# Fitting an antibody to the helical face of an antitoxin

How does an antibody grip a surface that mixes acidic, basic and hydrophobic side chains? Covering a hydrophobic group releases water favorably, but covering a charge is costly unless a polar partner replaces that water. A largely helical site on an antitoxin from Actinomycetota poses this problem.

Target sequence: MNEKLDAISDQLRTISDDLADIAIEALREAIDDKEFSGKRPEVERRVTRARRAVDKAAGILNESPGPSSP

Starting antibody Fv: VH: EVQLVESGGGVVQPGRSLRLSCAASGFTLSDYHMHWVRQAPGKGLEWVAVIISGTGKKYYADSVKGRFTISRDNSKSTLYLQMNNLRAEDTAVYYCARGIDPEKLSSAQLDHVFFYWGQGTLVTVSS VL: QSVLTQPPSVSAAPGQKVTISCSGSSSDLLILDISWYQQLPGTAPKLLIYDNDQRPSGIPDRFSGSKSGTSATLGITGLQTGDEADYYCGTLDVRRMAYVFGGGTKLTVL

Structure prediction before any mutation:
Amino acid sequence: MNEKLDAISDQLRTISDDLADIAIEALREAIDDKEFSGKRPEVERRVTRARRAVDKAAGILNESPGPSSP
Amino acid sequence: EVQLVESGGGVVQPGRSLRLSCAASGFTLSDYHMHWVRQAPGKGLEWVAVIISGTGKKYYADSVKGRFTISRDNSKSTLYLQMNNLRAEDTAVYYCARGIDPEKLSSAQLDHVFFYWGQGTLVTVSS
Amino acid sequence: QSVLTQPPSVSAAPGQKVTISCSGSSSDLLILDISWYQQLPGTAPKLLIYDNDQRPSGIPDRFSGSKSGTSATLGITGLQTGDEADYYCGTLDVRRMAYVFGGGTKLTVL
């Protein structure tokens, strides 16, 4: 059981890193665009929300069992 | 109640090393970006380093890269800053700060907002 | 040599309004949102404004923020002597993946 949860947590961390890389790429492409508007690209905002959800899921899988965990 | 308490500051000679600690309570360290920010006497704020929530990736200001190492020990709820090869320009009050709450669906901007700060610890690098 | 430029000082009388500017050296520096911090004498900084214009709980609405183009502004109305402090803007510099603060602005209430 714990080995399976640890494996899933590791996969989520890898997905989180990939999403972070995509978000950074989107920001840099926007900055380097000849017609840069000064606004964050919508795709970056969406990817960042997804990354946070993945990080939250990974955090839940790593919660220590305890008598008063939330 | 989130609390951050820095310690380990002091007076050291140039070229020496010092390790700062930040005792954290009221939250799980690995769930948040954790930062060090410093302020030289009479000067402004300078961001020093971050350890990223979850993955533990580390980023540093150019002024300290290669000399300082940020780390954390989740079992002790403690953030560290190892400072090697200290220089006079490293003289400052060092604050630890907690980044934004990742549990709320907020914009990416909240990942890099210093919502909680410690009281600071003074490091003086002097002959 | 801060990449975020603030006036070194501003002053106004109690009850008056003041604005503090924060300008980026280029438009790409301000692609992400700006935060503002207050540092009262002898204390740690405190978050005043995040996401350009949002106040955390406990910050009165006489503090306001905005961002337009390459510039951000902190506004303070109804000045009180307790507002005498240093004020800093800050944002993430995406090219360096490093956080940057403005040089700071000293507010004097006369």
């Amino acid at each position: 059981m714990n080995e399976k949860l640890d494996a899933i947590s590791d996969q989520l961390r890898t997905i989180s890193d990939d999403l972070a890389d995509i978000a950074i790429e989107a920001l840099r492409e926007a900055i380097d665009d000849k017609e840069f508007s000064g606004k964050r690209p919508e795709v970056e905002r969406r990817v960042t929300r997804a990354r946070r959800a993945v990080d939250k899921a990974a955090g839940i899988l790593n919660e220590s069992p305890g008598p008063s965990s939330p | 109640e989130v609390q951050l308490v820095e310690s380990g500051g002091g007076v050291v000679q140039p070229g020496r090393s010092l390790r700062l600690s930040c005792a954290a309570s009221g939250f799980t360290l690995s769930d948040y970006h954790m930062h060090w920010v410093r302020q030289a006497p009479g000067k402004g704020l300078e961001w020093v380093a971050v350890i990223i929530s979850g993955t533990g990736k580390k980023y540093y200001a150019d002024s300290v890269k290669g000399r300082f190492t940020i780390s954390r020990d989740n079992s002790k709820s403690t953030l560290y800053l190892q400072m090697n090869n200290l220089r006079a320009e490293d003289t400052a009050v060092y604050y630890c700060a907690r980044g934004i709450d990742p549990e709320k669906l907020s914009s990416a901007q909240l990942d890099h907002v210093f919502f909680y700060w410690g009281q600071g610890t003074l490091v003086t690098v002097s002959s | 040599q801060s990449v975020l430029t603030q006036p070194p000082s501003v002053s106004a009388a109690p009850g008056q309004k003041v604005t503090i500017s924060c300008s980026g050296s280029s438009s790409d520096l301000l692609i992400l949102d700006i935060s503002w911090y207050q540092q009262l004498p002898g204390t740690a900084p405190k978050l005043l404004i995040y996401d350009n214009d949002q106040r955390p709980s406990g910050i009165p609405d006489r503090f306001s923020g905005s961002k337009s183009g390459t510039s951000a502004t902190l506004g303070i109305t109804g000045l009180q002597t307790g507002d005498e402090a240093d004020y800093y803007c800050g944002t993430l510099d995406v090219r360096r993946m490093a956080y940057v603060f403005g040089g700071g602005t000293k507010l004097t209430v006369l």

Structures and outcomes alike are computed rather than measured, with each effect judged by comparing predicted interfaces. Binder residues are marked HC (heavy chain) or LC (light chain) and numbered sequentially along each chain. Each design is made from, and compared with, the best so far, called the reference.

## HC L110->E / LC V94->S

HC L110 in CDR-H3 only grazes target R52, while LC V94 in CDR-L3 rests against target L27 and I31.

The modelled interface deteriorates, and the starting antibody remains the reference. The model cannot place this design reliably, so there are no new contacts to interpret. Both substitutions remove hydrophobic surface, and either could be responsible.

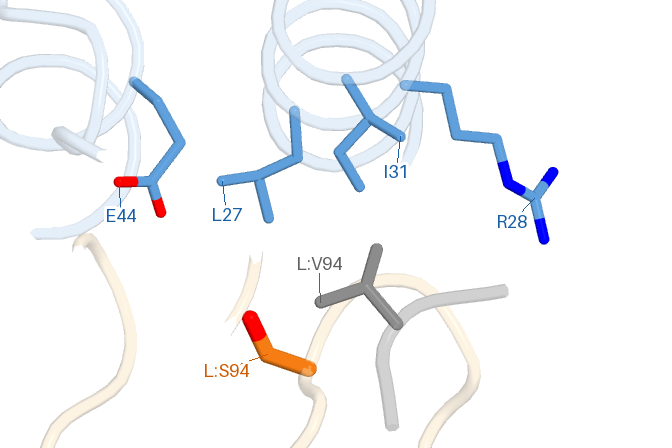
LC V94->S laid onto the earlier pose near target L27, R28, I31 and E44, with the old side chain gray, the new one orange and target residues blue. Throughout, dashed lines are the polar contacts of just the one model drawn; the text follows the consensus of the predictions, so the two can differ.

## HC G54->R

HC G54 in CDR-H2 has no side chain and no consistent contact with the target.

This design comes out ahead in the prediction and becomes the reference. The arginine lies against target D10 and R13, forms a salt bridge with D10 and makes a backbone hydrogen bond to D17. HC I52 and T55 also engage target D17, although the contacts of HC S107 with target R52 and LC V94 with target L27 are lost. A positive side chain plausibly helps seat the loop on this mostly acidic stretch.

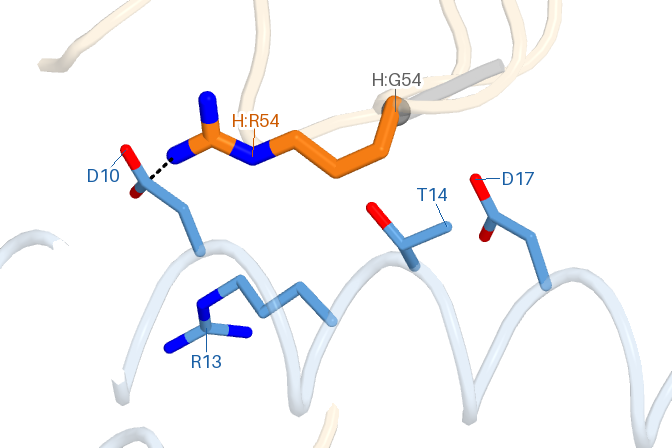
HC G54->R near target D10, R13, T14 and D17, with the old binder laid onto the new pose.

## LC V94->W

In the reference, LC V94 makes a backbone hydrogen bond to target R28.

With tryptophan, the antibody is less likely to bind, by the model, so valine stays. The ring touches target I24, L27, R28 and I31, and the hydrogen bond survives. However, LC L32 leaves target L27, HC D111 loses its salt bridge to target R52, and HC R54 approaches the like charge of target R13. The bulky ring may buy local contact at the expense of the wider fit.

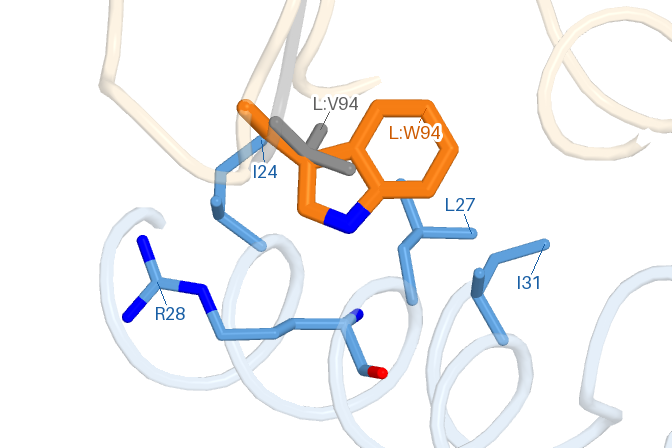
LC V94->W with target I24, L27, R28 and I31.

## HC D111->N

HC D111 in CDR-H3 forms salt bridges with target R51 and R52. Asparagine has a similar shape but no charge.

The prediction is essentially unchanged, and the reference stands. Asparagine finds no lasting partner, while HC L110 meets target A20 and LC R95 hydrogen-bonds to the backbone of target I31. These gains may compensate, or the salt bridges may barely repay the cost of shedding water.

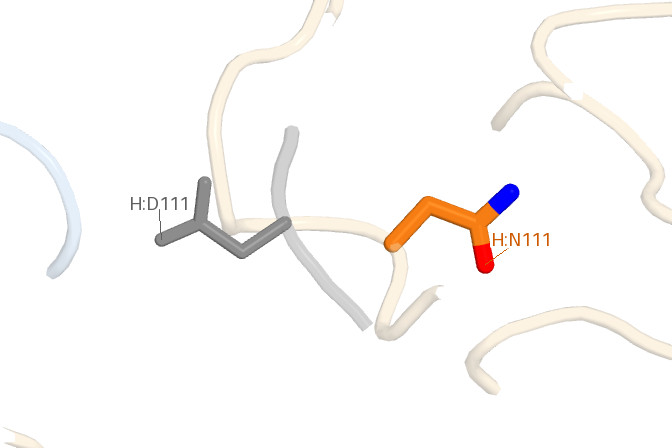
HC D111->N, with the old binder laid onto the new pose and no target residue close enough to draw.

## LC I31->F / LC V94->E

LC I31 in CDR-L1 nestles among target L27, I31, F36 and R40. LC V94 has its backbone hydrogen bond to target R28.

The design comes out about level and is not kept. The pose shifts, and phenylalanine touches only target I31. Glutamate retains the backbone bond and lies against target R28 and I31. Gains and losses may cancel, but the two substitutions cannot be judged separately.

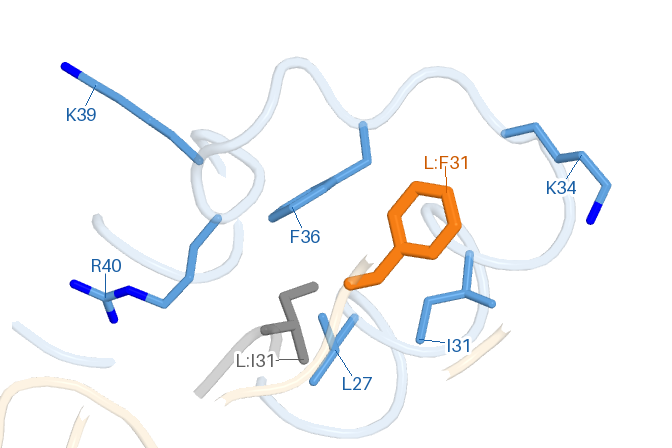
LC I31->F with target L27, I31, K34, F36, K39 and R40.

## HC H33->Y / HC S106->T

HC H33 in CDR-H1 makes glancing contact with target D17 and R51, as HC S106 in CDR-H3 does with target R52.

The modelled interface improves, and both substitutions enter the reference. Tyrosine only brushes target D17, A20 and R51, whereas threonine makes a backbone hydrogen bond to target R40. HC L105 now meets target T48 and R51, and the HC A108 backbone bonds to target E44, though some contacts go, including the salt bridge from HC D111 to target R52. Branched threonine may favor a better loop shape, but tyrosine could also contribute.

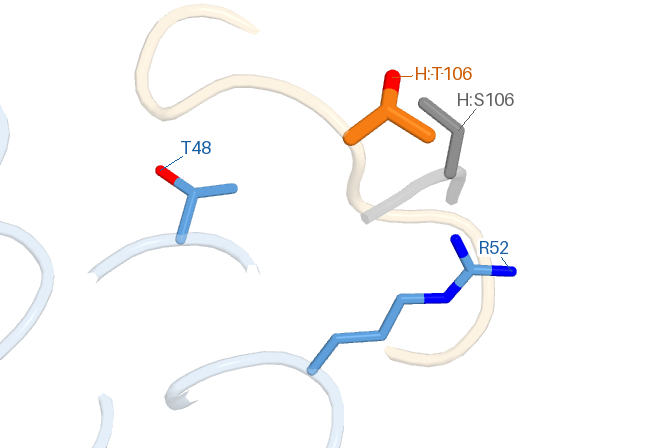
HC S106->T with target T48 and R52.

## LC D53->S

LC D53 lies in CDR-L2 and has no persistent target contact.

By the model, this design is more likely to bind, and it becomes the reference. Serine also stays clear of the target, but HC A108 gains contact with target I24 and LC I31 regains target R40. Direct contacts do not explain the result; removing the charge may act indirectly.

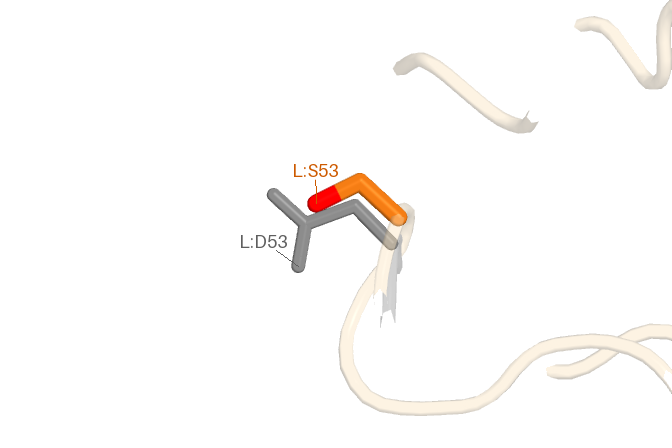
LC D53->S, with no target residue near enough to draw.

## LC D28->N / LC R95->K

LC D28 in CDR-L1 touches target I31, and LC R95 in CDR-L3 forms a salt bridge with target D32.

The modelled interface holds steady, leaving the reference in place. Both contacts persist, suggesting that LC position 28 does not need its charge and that either basic residue can pair with target D32.

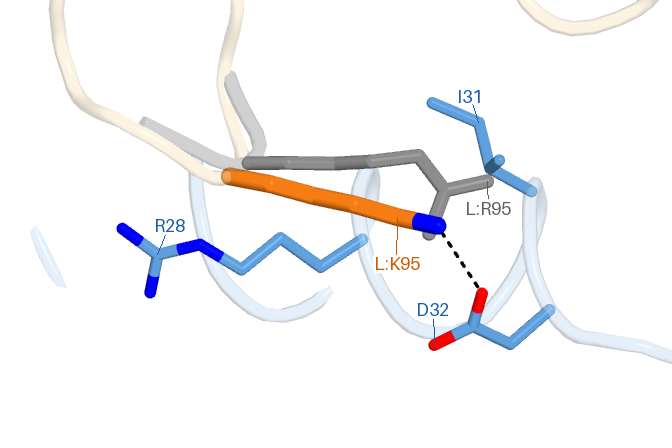
LC R95->K, made alongside LC D28->N, with target R28, I31 and D32.

## HC L105->G / LC D33->S

HC L105 in CDR-H3 lies against target T48 and R51 and makes a backbone hydrogen bond to R52. LC D33 in CDR-L1 has no regular target partner.

The pair comes out ahead in the prediction and is carried forward. Glycine only skims target T48 and R52, and serine makes no stable contact. Meanwhile, HC E103 reaches target D55 and K56, and HC A108 reaches target A20. Glycine may let the loop settle differently, or losing another LC carboxylate may help.

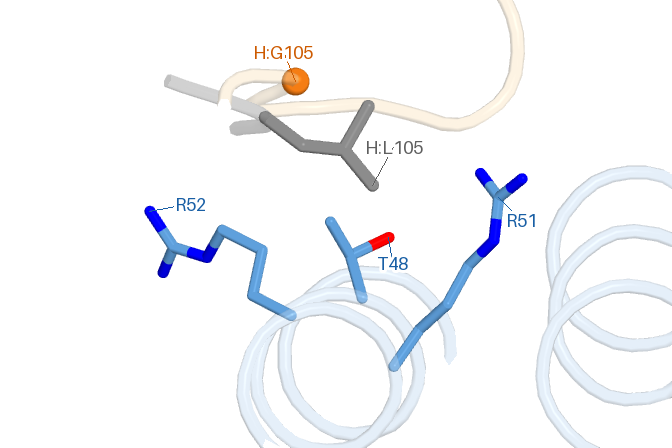
HC L105->G with target T48, R51 and R52.

## LC I31->K / LC R95->Y

LC I31 now fits between helical target residues L27 and I31 and the target loop at F36, G38, K39 and R40. LC R95 touches target I31 and pairs with D32.

This design falls behind in the prediction and is dropped. Lysine holds none of the isoleucine's contacts, and LC L30 loses target G38. Tyrosine trades the salt bridge for contact and hydrogen bonds with target R28 and D32. A charge probably suits the partly hydrophobic niche poorly, although the lost salt bridge may matter too.

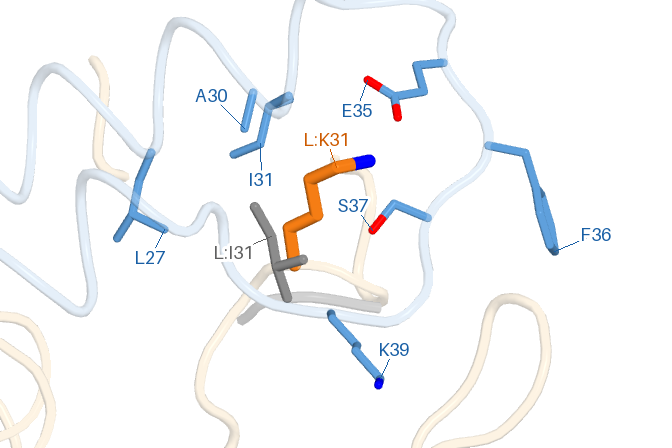
LC I31->K with nearby target residues, including L27, I31, F36 and K39.

## HC unchanged, LC R95->K

LC R95, which touches target I31 and pairs with D32, is now replaced on its own.

By the model, binding is about as likely as before, and arginine stays. Lysine reproduces both interactions, presumably because it also carries a positive charge on a long, flexible chain.

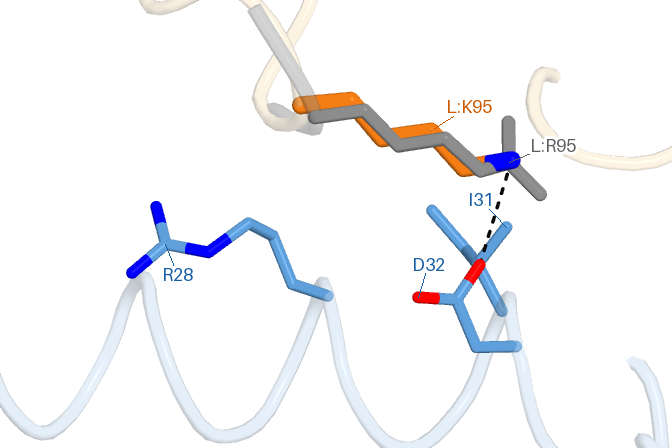
LC R95->K alone, with target R28, I31 and D32.

## HC S107->D

HC S107 in CDR-H3 hydrogen-bonds to target E44.

The prediction hardly moves, so serine is retained. Aspartate forms a salt bridge with target R40 but sits near the negative E44, and several contacts elsewhere lapse, including the salt bridge from HC D31 to target R13. These costs may offset the new attraction.

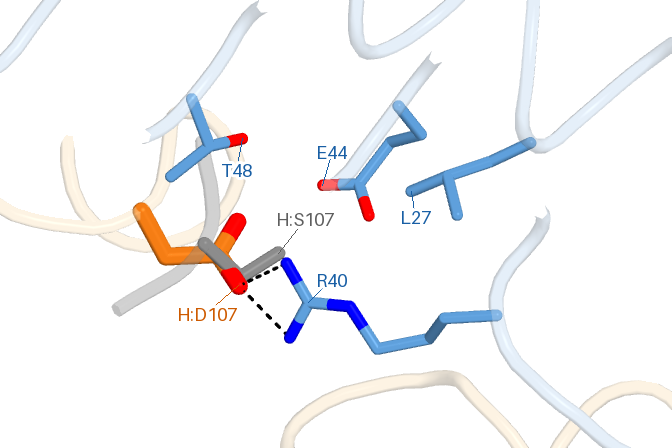
HC S107->D with target L27, R40, E44 and T48.

## HC S53->G / LC S27->Q

HC S53 in CDR-H2 hydrogen-bonds to target D17, and LC S27 in CDR-L1 rests against target F36.

The design ties roughly with the reference in the prediction and is not adopted. Glycine scarcely reaches target D17, while glutamine keeps the contact with target F36. The serine's hydrogen bond appears dispensable, perhaps because its neighbors also hold target D17.

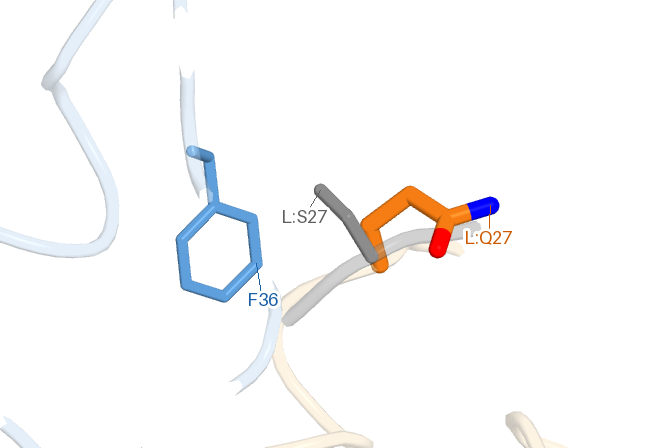
LC S27->Q with target F36.

## HC S107->Y / LC V94->L

HC S107 bonds to target E44, while LC V94 now sits against target I24 and R28.

The modelled interface neither improves nor deteriorates appreciably, and the reference stands. Tyrosine gives up the hydrogen bond and leans on target R40. Leucine touches target I24, L27 and I31 and makes a backbone hydrogen bond to R28. Losses between HC D31 and target R13, and between HC T55 and target D17, may balance the added contact.

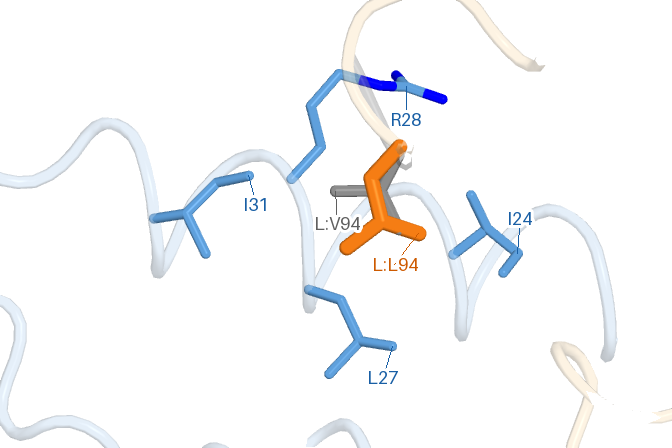
LC V94->L with target I24, L27, R28 and I31.

## HC R54->G / HC G105->L

Both substitutions restore starting residues. HC R54 pairs with target D10, lies against the like-charged R13 and makes a backbone hydrogen bond to D17. HC G105 grazes target T48 and R52.

The design comes out about even, and the reference is kept. Glycine only brushes target R13, while leucine contacts target T48, R51 and R52 and recovers its backbone bond to R52. The changes may offset each other. Alternatively, arginine may matter less by now, and the earlier gain with HC G105 may owe more to LC D33->S.

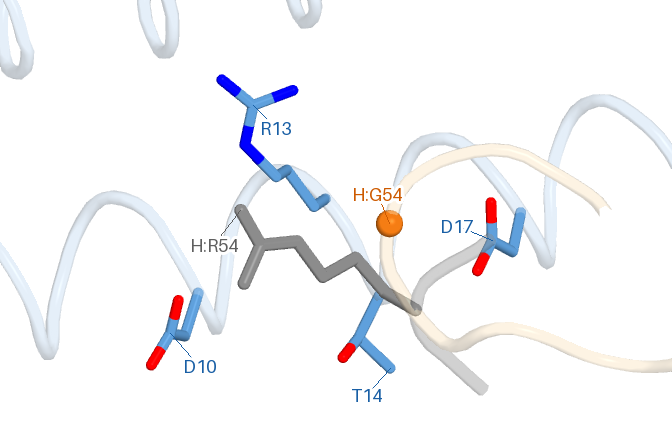
HC R54->G with target D10, R13, T14 and D17.

## The resulting antibody

The best design carries HC H33->Y / HC G54->R / HC L105->G / HC S106->T / LC D33->S / LC D53->S. It comes out far ahead of the start in the prediction, with a confidently modelled interface.

Final sequence: VH: EVQLVESGGGVVQPGRSLRLSCAASGFTLSDYYMHWVRQAPGKGLEWVAVIISRTGKKYYADSVKGRFTISRDNSKSTLYLQMNNLRAEDTAVYYCARGIDPEKGTSAQLDHVFFYWGQGTLVTVSS VL: QSVLTQPPSVSAAPGQKVTISCSGSSSDLLILSISWYQQLPGTAPKLLIYDNSQRPSGIPDRFSGSKSGTSATLGITGLQTGDEADYYCGTLDVRRMAYVFGGGTKLTVL

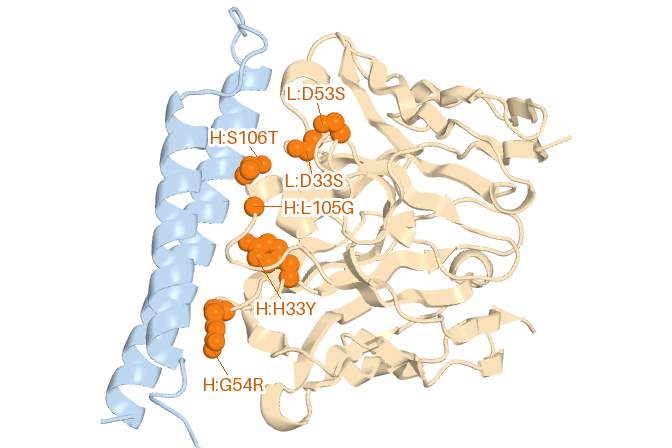
The final complex, with the target pale blue, the binder pale orange and side chains that differ from the start as orange spheres.

## What this target wants from a binder

The predictions favor moderately sized aliphatic side chains over target I24, L27, I31 and F36, supplied by LC I31, V94 and M97 and HC A108. Beside this patch, target D32 takes either arginine or lysine at LC position 95.

Along the charged helix, the favored design pairs HC D31 with target R13, HC R54 with target D10 and HC K57 with target D21, while CDR-H2 gathers around target D17. Of these charged binder residues, only HC R54 is tested, and its early benefit may depend on context.

CDR-H3 reaches target R40, E44, R51, D55 and K56, but adding a salt bridge at HC position 107 or removing those at 111 changes little. The predictions also favor HC Y33 with T106, HC G105 with LC S33, and serine over aspartate at LC position 53, so residues with little direct contact deserve attention.

They disfavor tryptophan at LC position 94, and the paired substitutions that put charges in place of LC I31 or HC L110. Extra contact at one residue is no guarantee of a better predicted fit across the site.